The target is an SH3 domain-containing protein from Verrucomicrobiota, possibly one domain of a longer chain: MKNRRYTANSDYTVVDRSPLQLVPGDVVTLGPEDQSWPGWVWVTSADRRGSYVPAEVIEARGEEGTAVVRQAFSARDLSVTRGESVEALREVRGWLWCRNAAGEEGWLPEFVLGAG

The binder is a 64-residue minibinder, and the starting design reads: ERTVTAKARDAVTGELVEVTVIAVDNPERDSVTVTLSHEGVEQEQVVPSLEEALELNQRRRRIR

Structure prediction before any mutation:
């Protein structure tokens, strides 16, 4: 079984109007070396939008801090209200990519959903 | 209302920068509204607690 359903245990509203969107072949700039979130790497797109991405999304090149995107990735956040039901579609190290009843998708941190 | 100085990630560079955080409790929702301010740019979030807002912005997400 691949998907689990959760109930939000808190309101969570985080708005990014232009979240980072990556497709395979995109070139990104790597951010400063960072040990605070293992398995995630900071990147910035050519249009100056930045986010952490899972390390497997990119492949480092041999040139001055650049990498090529290997997998599609979206940094979109999902907002929820306490008591709302969502379906978790994938999990990456403390974050869940979820879908709400309206069909909107985005990341929620696991502490909003209460259940591990 | 609480005001603290904390660190959050810059939206472009990913570097930790100092931000002013203003937190207002929403006791009827068991949540907190936080406003993060850096160099005149503000961002508002609703989260379960101030501690989780600080962790979110320092560790996982960026201001802006």
């Amino acid at each position: 079984m691949k998907n689990r359903r959760y109930t939000a245990n808190s309101d969570y509203t985080v708005v990014d109007r232009s979240p980072l969107q990556l497709v395979p072949g995109d070139v990104v700039t790597l951010g400063p070396e960072d040990q605070s979130w293992p398995g995630w790497v900071w990147v910035t797109s050519a249009d100056r939008r930045g986010s952490y991405v899972p390390a497997e999304v990119i492949e480092a090149r041999g040139e001055e801090g650049t990498a090529v995107v290997r997998q599609a990735f979206s940094a979109r956040d999902l907002s929820v209200t306490r008591g709302e039901s969502v379906e978790a579609l994938r999990e990456v190290r403390g974050w869940l990519w979820c879908r709400n009843a309206a069909g909107e998708e985005g990341w929620l941190p696991e502490f909003v959903l209460g259940a591990g | 209302e609480r005001t603290v100085t904390a660190k959050a990630r810059d939206a472009v560079t990913g570097e930790l920068v100092e931000v002013t955080v203003i937190a207002v409790d929403n006791p009827e929702r068991d949540s907190v509204t936080v406003t993060l301010s850096h160099e005149g740019v503000e961002q508002e979030q609703v989260v379960p607690s101030l501690e989780e807002a600080l962790e979110l912005n320092q560790r996982r997400r960026r201001i802006r």

SH3 domains are small β-rich folds, best known for holding proline-rich peptides in an aromatic groove. The site here has a comparable character. Trp37, Trp40, Trp95 and Trp107 of the target form an aromatic surface with Tyr12, Tyr52, Pro109 and Phe111 nearby, and acidic residues (Asp11, Asp16, Asp34, Asp77) lie around it. In the starting design, binder Arg9 pairs with Asp34 and Arg29 with Asp11, binder strand 4 runs along target residues 11 to 14, and helix 1 places Leu56 and Arg60 against the aromatic surface. Structures and outcomes alike are computed; nothing here has been measured. "The parent" is the best design so far, at first the starting design.

## Mutant 1: R29Q/E44S/R60W

Carrying R29Q/E44S/R60W, the binder is predicted to bind far worse than the parent, which is retained. In the parent, Arg29 forms a salt bridge with target Asp11, Glu44 makes slight contact with Thr13, and Arg60 lies against Trp37 and Trp95. The mutant has no reliable modelled pose, so its new contacts cannot be read. Glutamine cannot keep the charge pairing with Asp11, which may contribute, but the three changes are not separated.

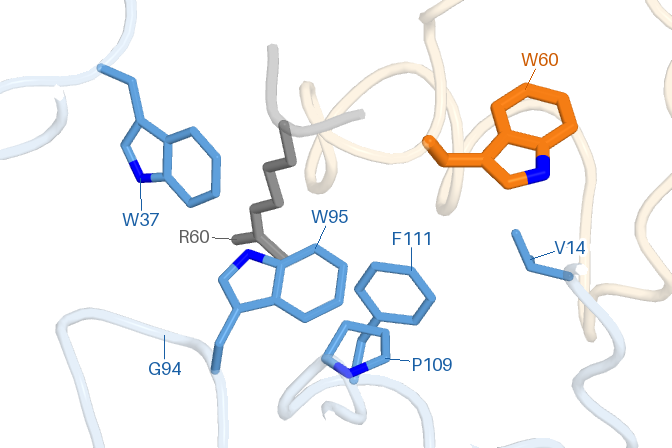
R60W laid onto the parent's pose, with the old side chain in gray, the new one in orange and target residues Trp37, Trp95, Pro109 and Phe111 among those in blue. Only one of the repeated predictions is pictured each time, with dashes for its possible hydrogen bonds; the discussion ignores those that don't recur across predictions.

## Mutant 2: P48I/L56P

With P48I/L56P applied, binding to the target is presumably much reduced, and the parent stands. Pro48 sits in a loop against target Ser10 and Phe111, while Leu56, in helix 1, covers Tyr12 and Trp95. No dependable pose is predicted for the mutant. Proline is a poor fit within a helix, so L56P probably disturbs the segment that carries Leu56, although P48I may also matter.

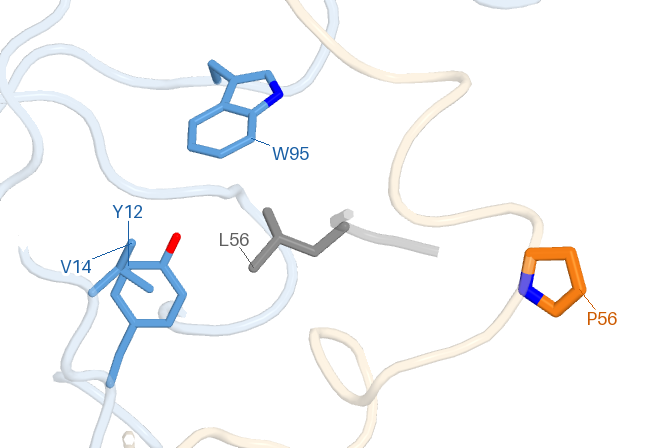
L56P laid onto the parent's pose, near target residues Tyr12, Val14 and Trp95.

## Mutant 3: D10E/V46T

The computed annotation for D10E/V46T is that it makes the binder bind the target better, so the mutant becomes the parent. Residue 10 touches target Trp42 only lightly before and after. At position 46 in strand 4, threonine keeps the backbone pairing with Thr13 but gives up valine's side-chain contact with Asp11 and Thr13. Elsewhere, the backbones of Thr13 and Glu28 gain hydrogen bonds to Trp42 and Arg82. These may offset the lost contact; which change brings them is unclear.

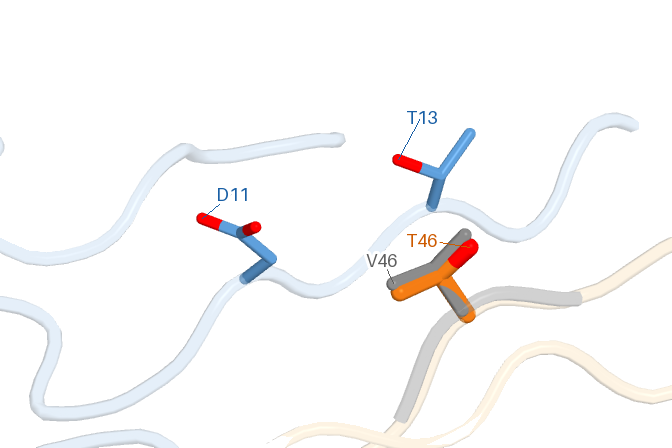
V46T beside target residues Asp11 and Thr13.

## Mutant 4: V12E/L56P

Our calculations indicate that V12E/L56P strongly disfavors complex formation with the target, and the parent is kept. Val12, in a loop, bonds through its backbone to target Trp42 and Thr44 and rests its side chain on Arg48. Leu56 covers Tyr12 and Trp95. The mutant has no trustworthy pose. Proline within helix 1 is again a plausible cause, and the part played by V12E cannot be isolated.

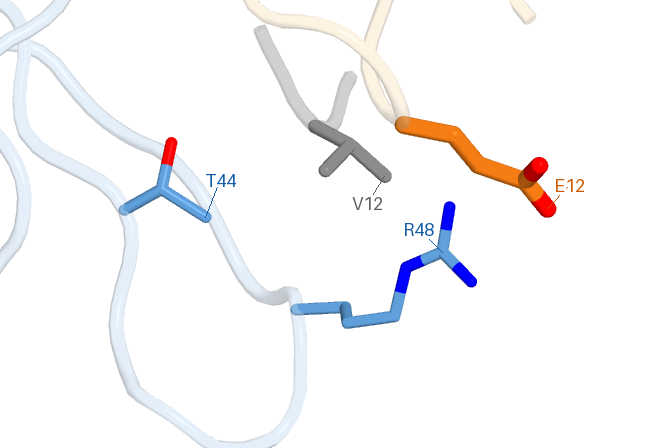
V12E beside target residues Thr44 and Arg48.

## Mutant 5: D30G/T46V/E52R

What is modeled in this case is D30G/T46V/E52R, and it appears to enhance binding to the target; the mutant becomes the parent. Gly30 loses the salt bridge that Asp30 made with target Arg82, though the backbone of neighboring Arg29 gains a hydrogen bond to Arg82. Val46 restores the contact with Asp11 and Thr13 while keeping the backbone pairing. Residue 52, in helix 1, lies against Phe111 as either glutamate or arginine. The recovered nonpolar contact of Val46 may help, but the gain belongs to the set.

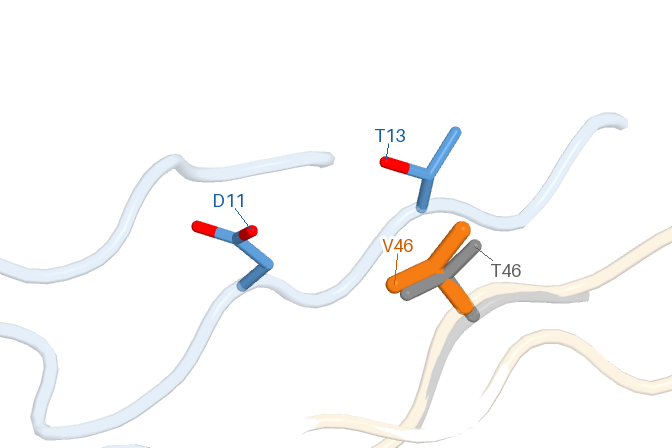
T46V beside target residues Asp11 and Thr13.

## Mutant 6: R9Q/P48M/R60E

Once R9Q/P48M/R60E is in the sequence, affinity is expected to be much lower, and the parent is unchanged. Arg9 pairs with target Asp34, hydrogen-bonds to Ser36 and Tyr52, and lies against Tyr52. Pro48 contacts Ser10 and Phe111. Arg60 spans Trp37, Trp95 and Trp107 and pairs with Asp77. The mutant's pose is too uncertain to interpret. Two positive charges facing acidic residues are lost, and Glu60 would place a negative charge near Asp77, which probably hurts.

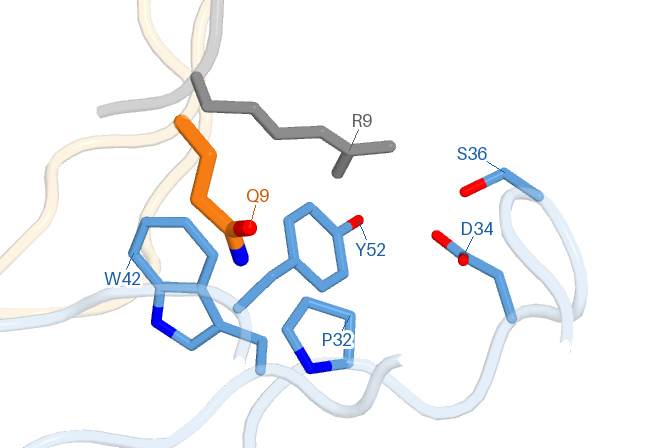
R9Q laid onto the parent's pose, near target residues Asp34, Ser36, Trp42 and Tyr52.

## Mutant 7: V12Y/T13I/R61D

Carrying V12Y/T13I/R61D, the binder is predicted to bind far worse than the parent, which remains in place. Val12 and Thr13 hold target Trp42 through backbone hydrogen bonds, and Val12 also bonds to Thr44 and touches Arg48. Arg61 contacts Val14 and pairs with Asp77. No firm pose emerges for the mutant. Aspartate at 61 would set like charges near each other at Asp77, a likely penalty, though the loop changes may add their own.

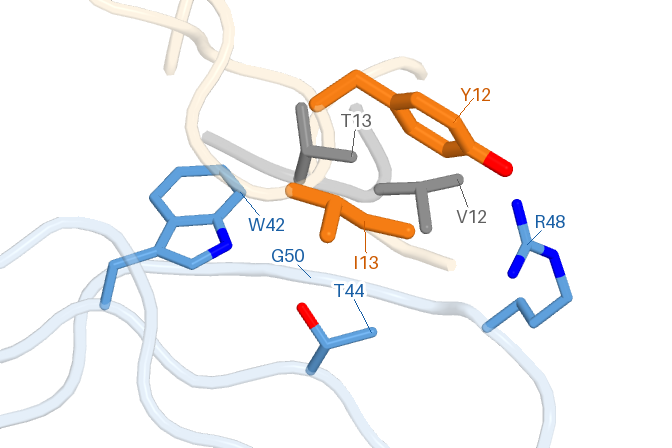
V12Y and T13I laid onto the parent's pose, near target residues Trp42, Thr44, Arg48 and Gly50.

## Mutant 8: R59E/R61M

With R59E/R61M applied, binding to the target is presumably reduced, and the parent is retained. Arg59 lies on target Trp37, whereas Glu59 makes only marginal contact with Tyr52. Arg61 touches Val14 and pairs with Asp77, whereas Met61 has no lasting contact. Methionine carries no charge to answer Asp77, which probably accounts for part of the loss.

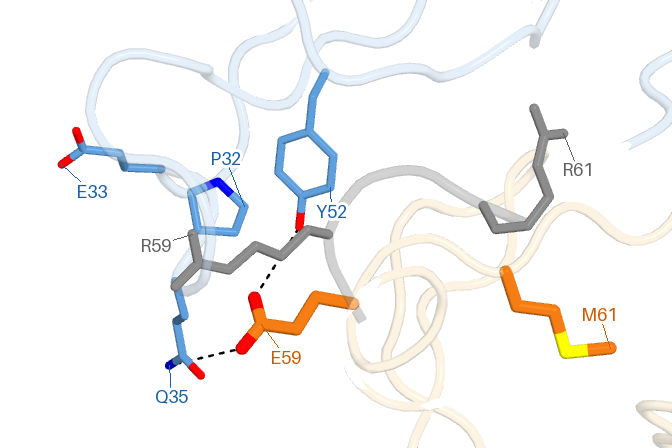
R59E and R61M, with the old binder laid onto the new pose, near target residues Pro32, Glu33, Gln35 and Tyr52.

## Mutant 9: V47M/L56I

The computed annotation for V47M/L56I is that it makes the binder bind the target better, and it becomes the parent. In strand 4, residue 47 stays against target Tyr12 as valine or methionine. In helix 1, Leu56 contacts Tyr12 and Trp95, while Ile56 contacts Trp95, Pro109 and Phe111. The broader nonpolar contact of Ile56 may explain the gain, but V47M comes with it.

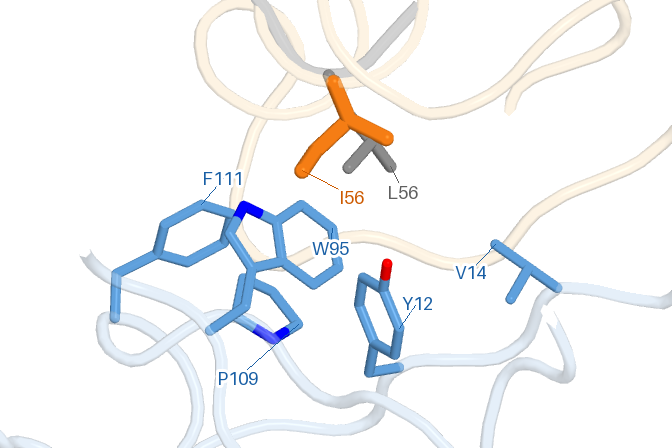
L56I among target residues Tyr12, Trp95, Pro109 and Phe111.

## Mutant 10: A11I/V12L

Our calculations indicate that A11I/V12L disfavors complex formation with the target, so the parent stays. Ala11 pairs backbone to backbone with target Gly50; Ile11 only grazes Trp42 and Gly50. Leu12 keeps the bond to Thr44 and the contact with Arg48 but loses the one to Trp42. Thr13 also loses its bond to Trp42, and Arg64 its salt bridge with Asp16. The bulkier side chains probably disturb this closely paired loop.

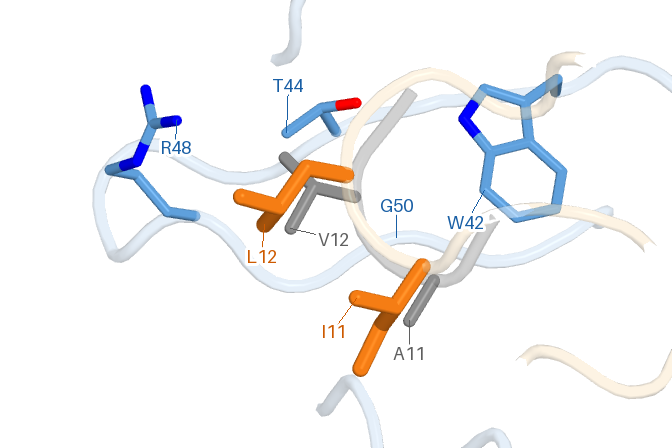
A11I and V12L beside target residues Trp42, Thr44, Arg48 and Gly50.

## Mutant 11: Q43W/R59W

What is modeled in this case is Q43W/R59W, and it appears to impair binding to the target severely; the parent is kept. Gln43 has a slight contact with target Val15 that Trp43 does not hold. Trp59 reaches Trp37, Trp40, Tyr52 and Trp95, where Arg59 lay only on Trp37. Meanwhile Val12 and Thr13 lose their backbone bonds to Trp42, and Arg62 leaves that residue. The added aromatic contact apparently does not repay these losses.

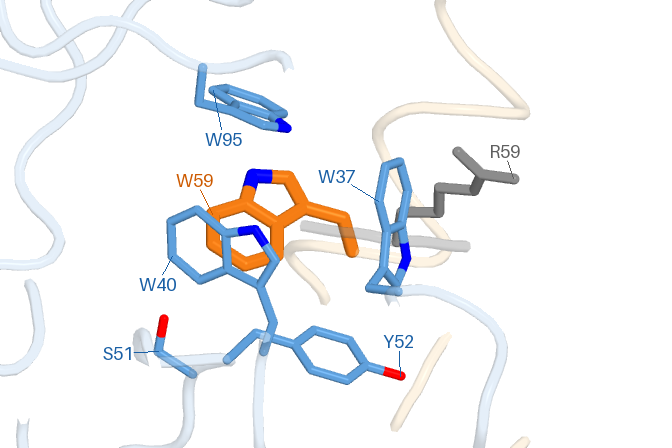
R59W among target residues Trp37, Trp40, Tyr52 and Trp95.

## Mutant 12: E1M/H38R/R60K

Once E1M/H38R/R60K is in the sequence, affinity is expected to be higher, and the mutant becomes the parent. Residues 1 and 38 have no lasting target contact before or after. Arg60 lies on Trp37, Trp95 and Trp107, pairs with Asp77 and hydrogen-bonds to the backbone of Ala75. Lys60 gives up both polar links but adds Trp40 to the three tryptophans. Arg64 also loses its salt bridge with Asp16. Lysine's positive charge suits an aromatic surface, a possible reason for the gain.

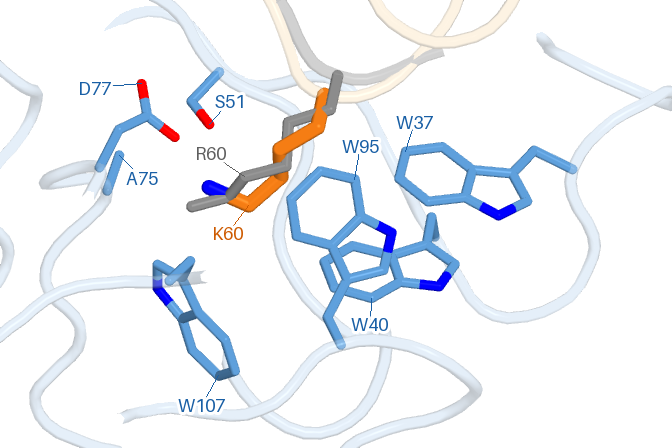
R60K among target residues Trp37, Trp40, Asp77, Trp95 and Trp107.

## Mutant 13: E15D/R29P

Carrying E15D/R29P, the binder is predicted to bind far worse than the parent, which is retained. Glu15 lies against target Pro32, and the shorter Asp15 scarcely reaches it. Arg29 pairs with Asp11 and bonds through its backbone to Arg82; Pro29 keeps only a faint contact with Arg82. Ser31 gains a hydrogen bond to Asp11, and Arg9 gains contact with Trp42, but Arg59 loses its bond to the Ser36 backbone and Lys60 leaves Trp40. Proline has neither arginine's charge nor a backbone N–H, so R29P is a likely contributor.

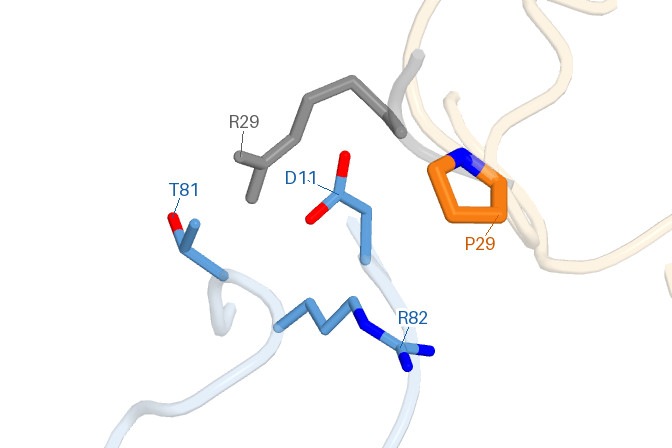
R29P beside target residues Asp11, Thr81 and Arg82.

## Mutant 14: R52Y/Q58F

With R52Y/Q58F applied, binding to the target is presumably reduced, and the parent stays. Tyr52 contacts target Pro109 as well as Phe111, which Arg52 already touched. Phe58 loses the slight contact Gln58 had with Tyr52. Ile56 gives up Pro109 and Phe111, and Arg9 no longer lies against Tyr52. The larger aromatic side chain at 52 may be taking over surface that Ile56 used, leaving little net gain.

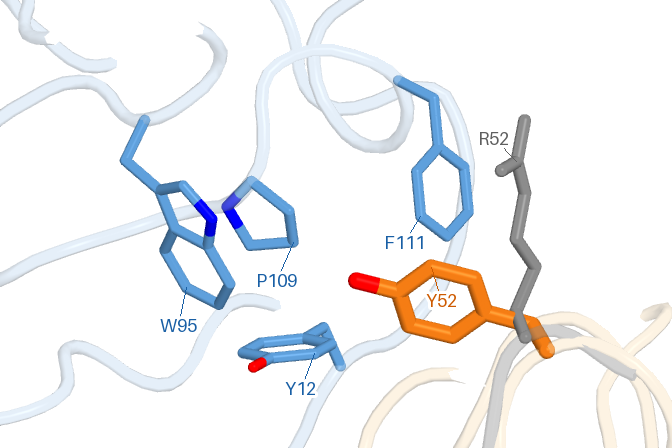
R52Y among target residues Tyr12, Trp95, Pro109 and Phe111.

## Mutant 15: V12I/R29K/K60I

The computed annotation for V12I/R29K/K60I is that it makes the binder bind the target far worse, so the parent is unchanged. Ile12 keeps every contact of Val12. Lys29 keeps the backbone bond to target Arg82 but loses the salt bridge with Asp11. Ile60 holds Trp37 and Trp95, gains Tyr52, and loses Trp40 and Trp107. Arg59 and Arg61 also lose side-chain bonds to the backbones of Ser36 and Val15. Isoleucine's lack of charge at 60 may be costly in this setting.

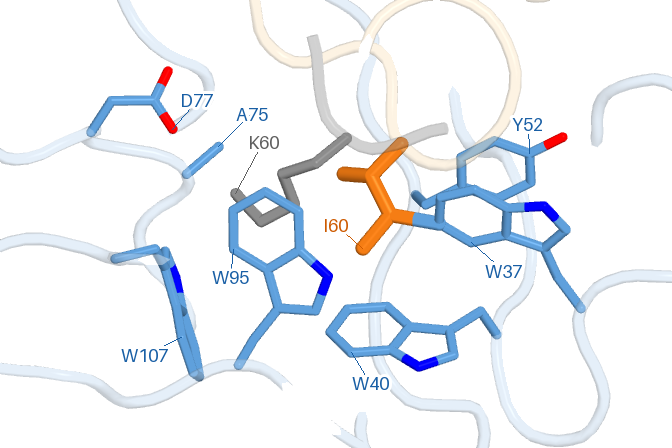
K60I among target residues Trp37, Trp40, Tyr52, Trp95 and Trp107.

## Mutant 16: V12F/R52E

Our calculations indicate that V12F/R52E strongly disfavors complex formation with the target, and the parent is retained. Phe12 keeps the backbone bond to target Thr44 and the contact with Arg48 but loses the bond to Trp42. Glu52 still touches Phe111. Arg9 gains Trp42, while Arg59 loses its bond to the Ser36 backbone and Lys60 leaves Trp37 and Trp40. The larger Phe12 may strain the loop, but the contacts do not settle how much each change costs.

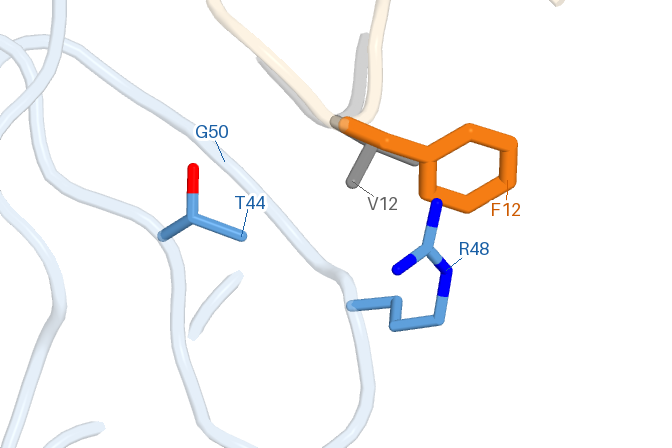
V12F beside target residues Thr44, Arg48 and Gly50.

## The final design

The best design overall is therefore the parent set by E1M/H38R/R60K. It differs from the start by E1M/D10E/D30G/H38R/V47M/E52R/L56I/R60K and is predicted to bind far better than the start.

The final sequence reads: MRTVTAKAREAVTGELVEVTVIAVDNPERGSVTVTLSREGVEQEQVMPSLERALEINQRKRRIR

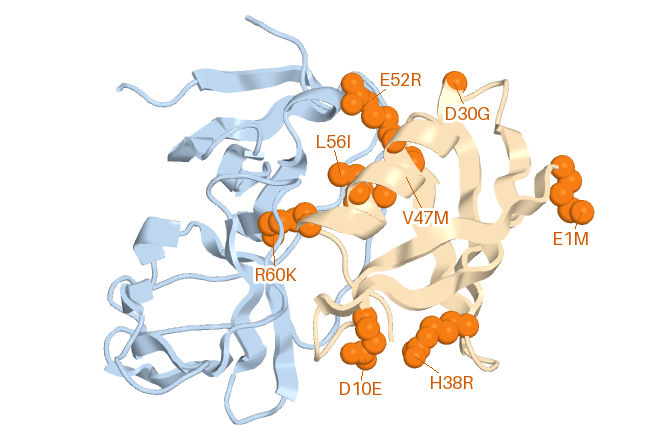
The whole final complex, with the target in pale blue, the binder in pale orange and the side chains that differ from the start as orange spheres.

## What this target wants from a binder

The predictions favor a helix that brings positive and nonpolar side chains to the target's aromatic surface. Position 60 does best with lysine over the four tryptophans; arginine also serves, while tryptophan, glutamate and isoleucine each appear in much weaker mutants. Position 56 wants a nonpolar side chain that suits a helix, with isoleucine in the best design and proline to be avoided. Arginine is favored at 59 and 61, and Arg62, never varied, pairs with Asp16 and Asp77. At 52, arginine is in the best design, and tyrosine and glutamate accompany losses.

Around this surface, the predictions favor arginine at 9 and 29, facing Asp34 and Asp11. The loop at 11 to 13 relies on backbone bonding, so small Ala11 and compact Val12 are the safer choices. Pro48 is best left alone, and position 46 accepts valine or threonine. Adding aromatic bulk is no sure gain, and negative charge near Asp77 is best avoided. Because every mutant combines changes, these single-position preferences remain tentative.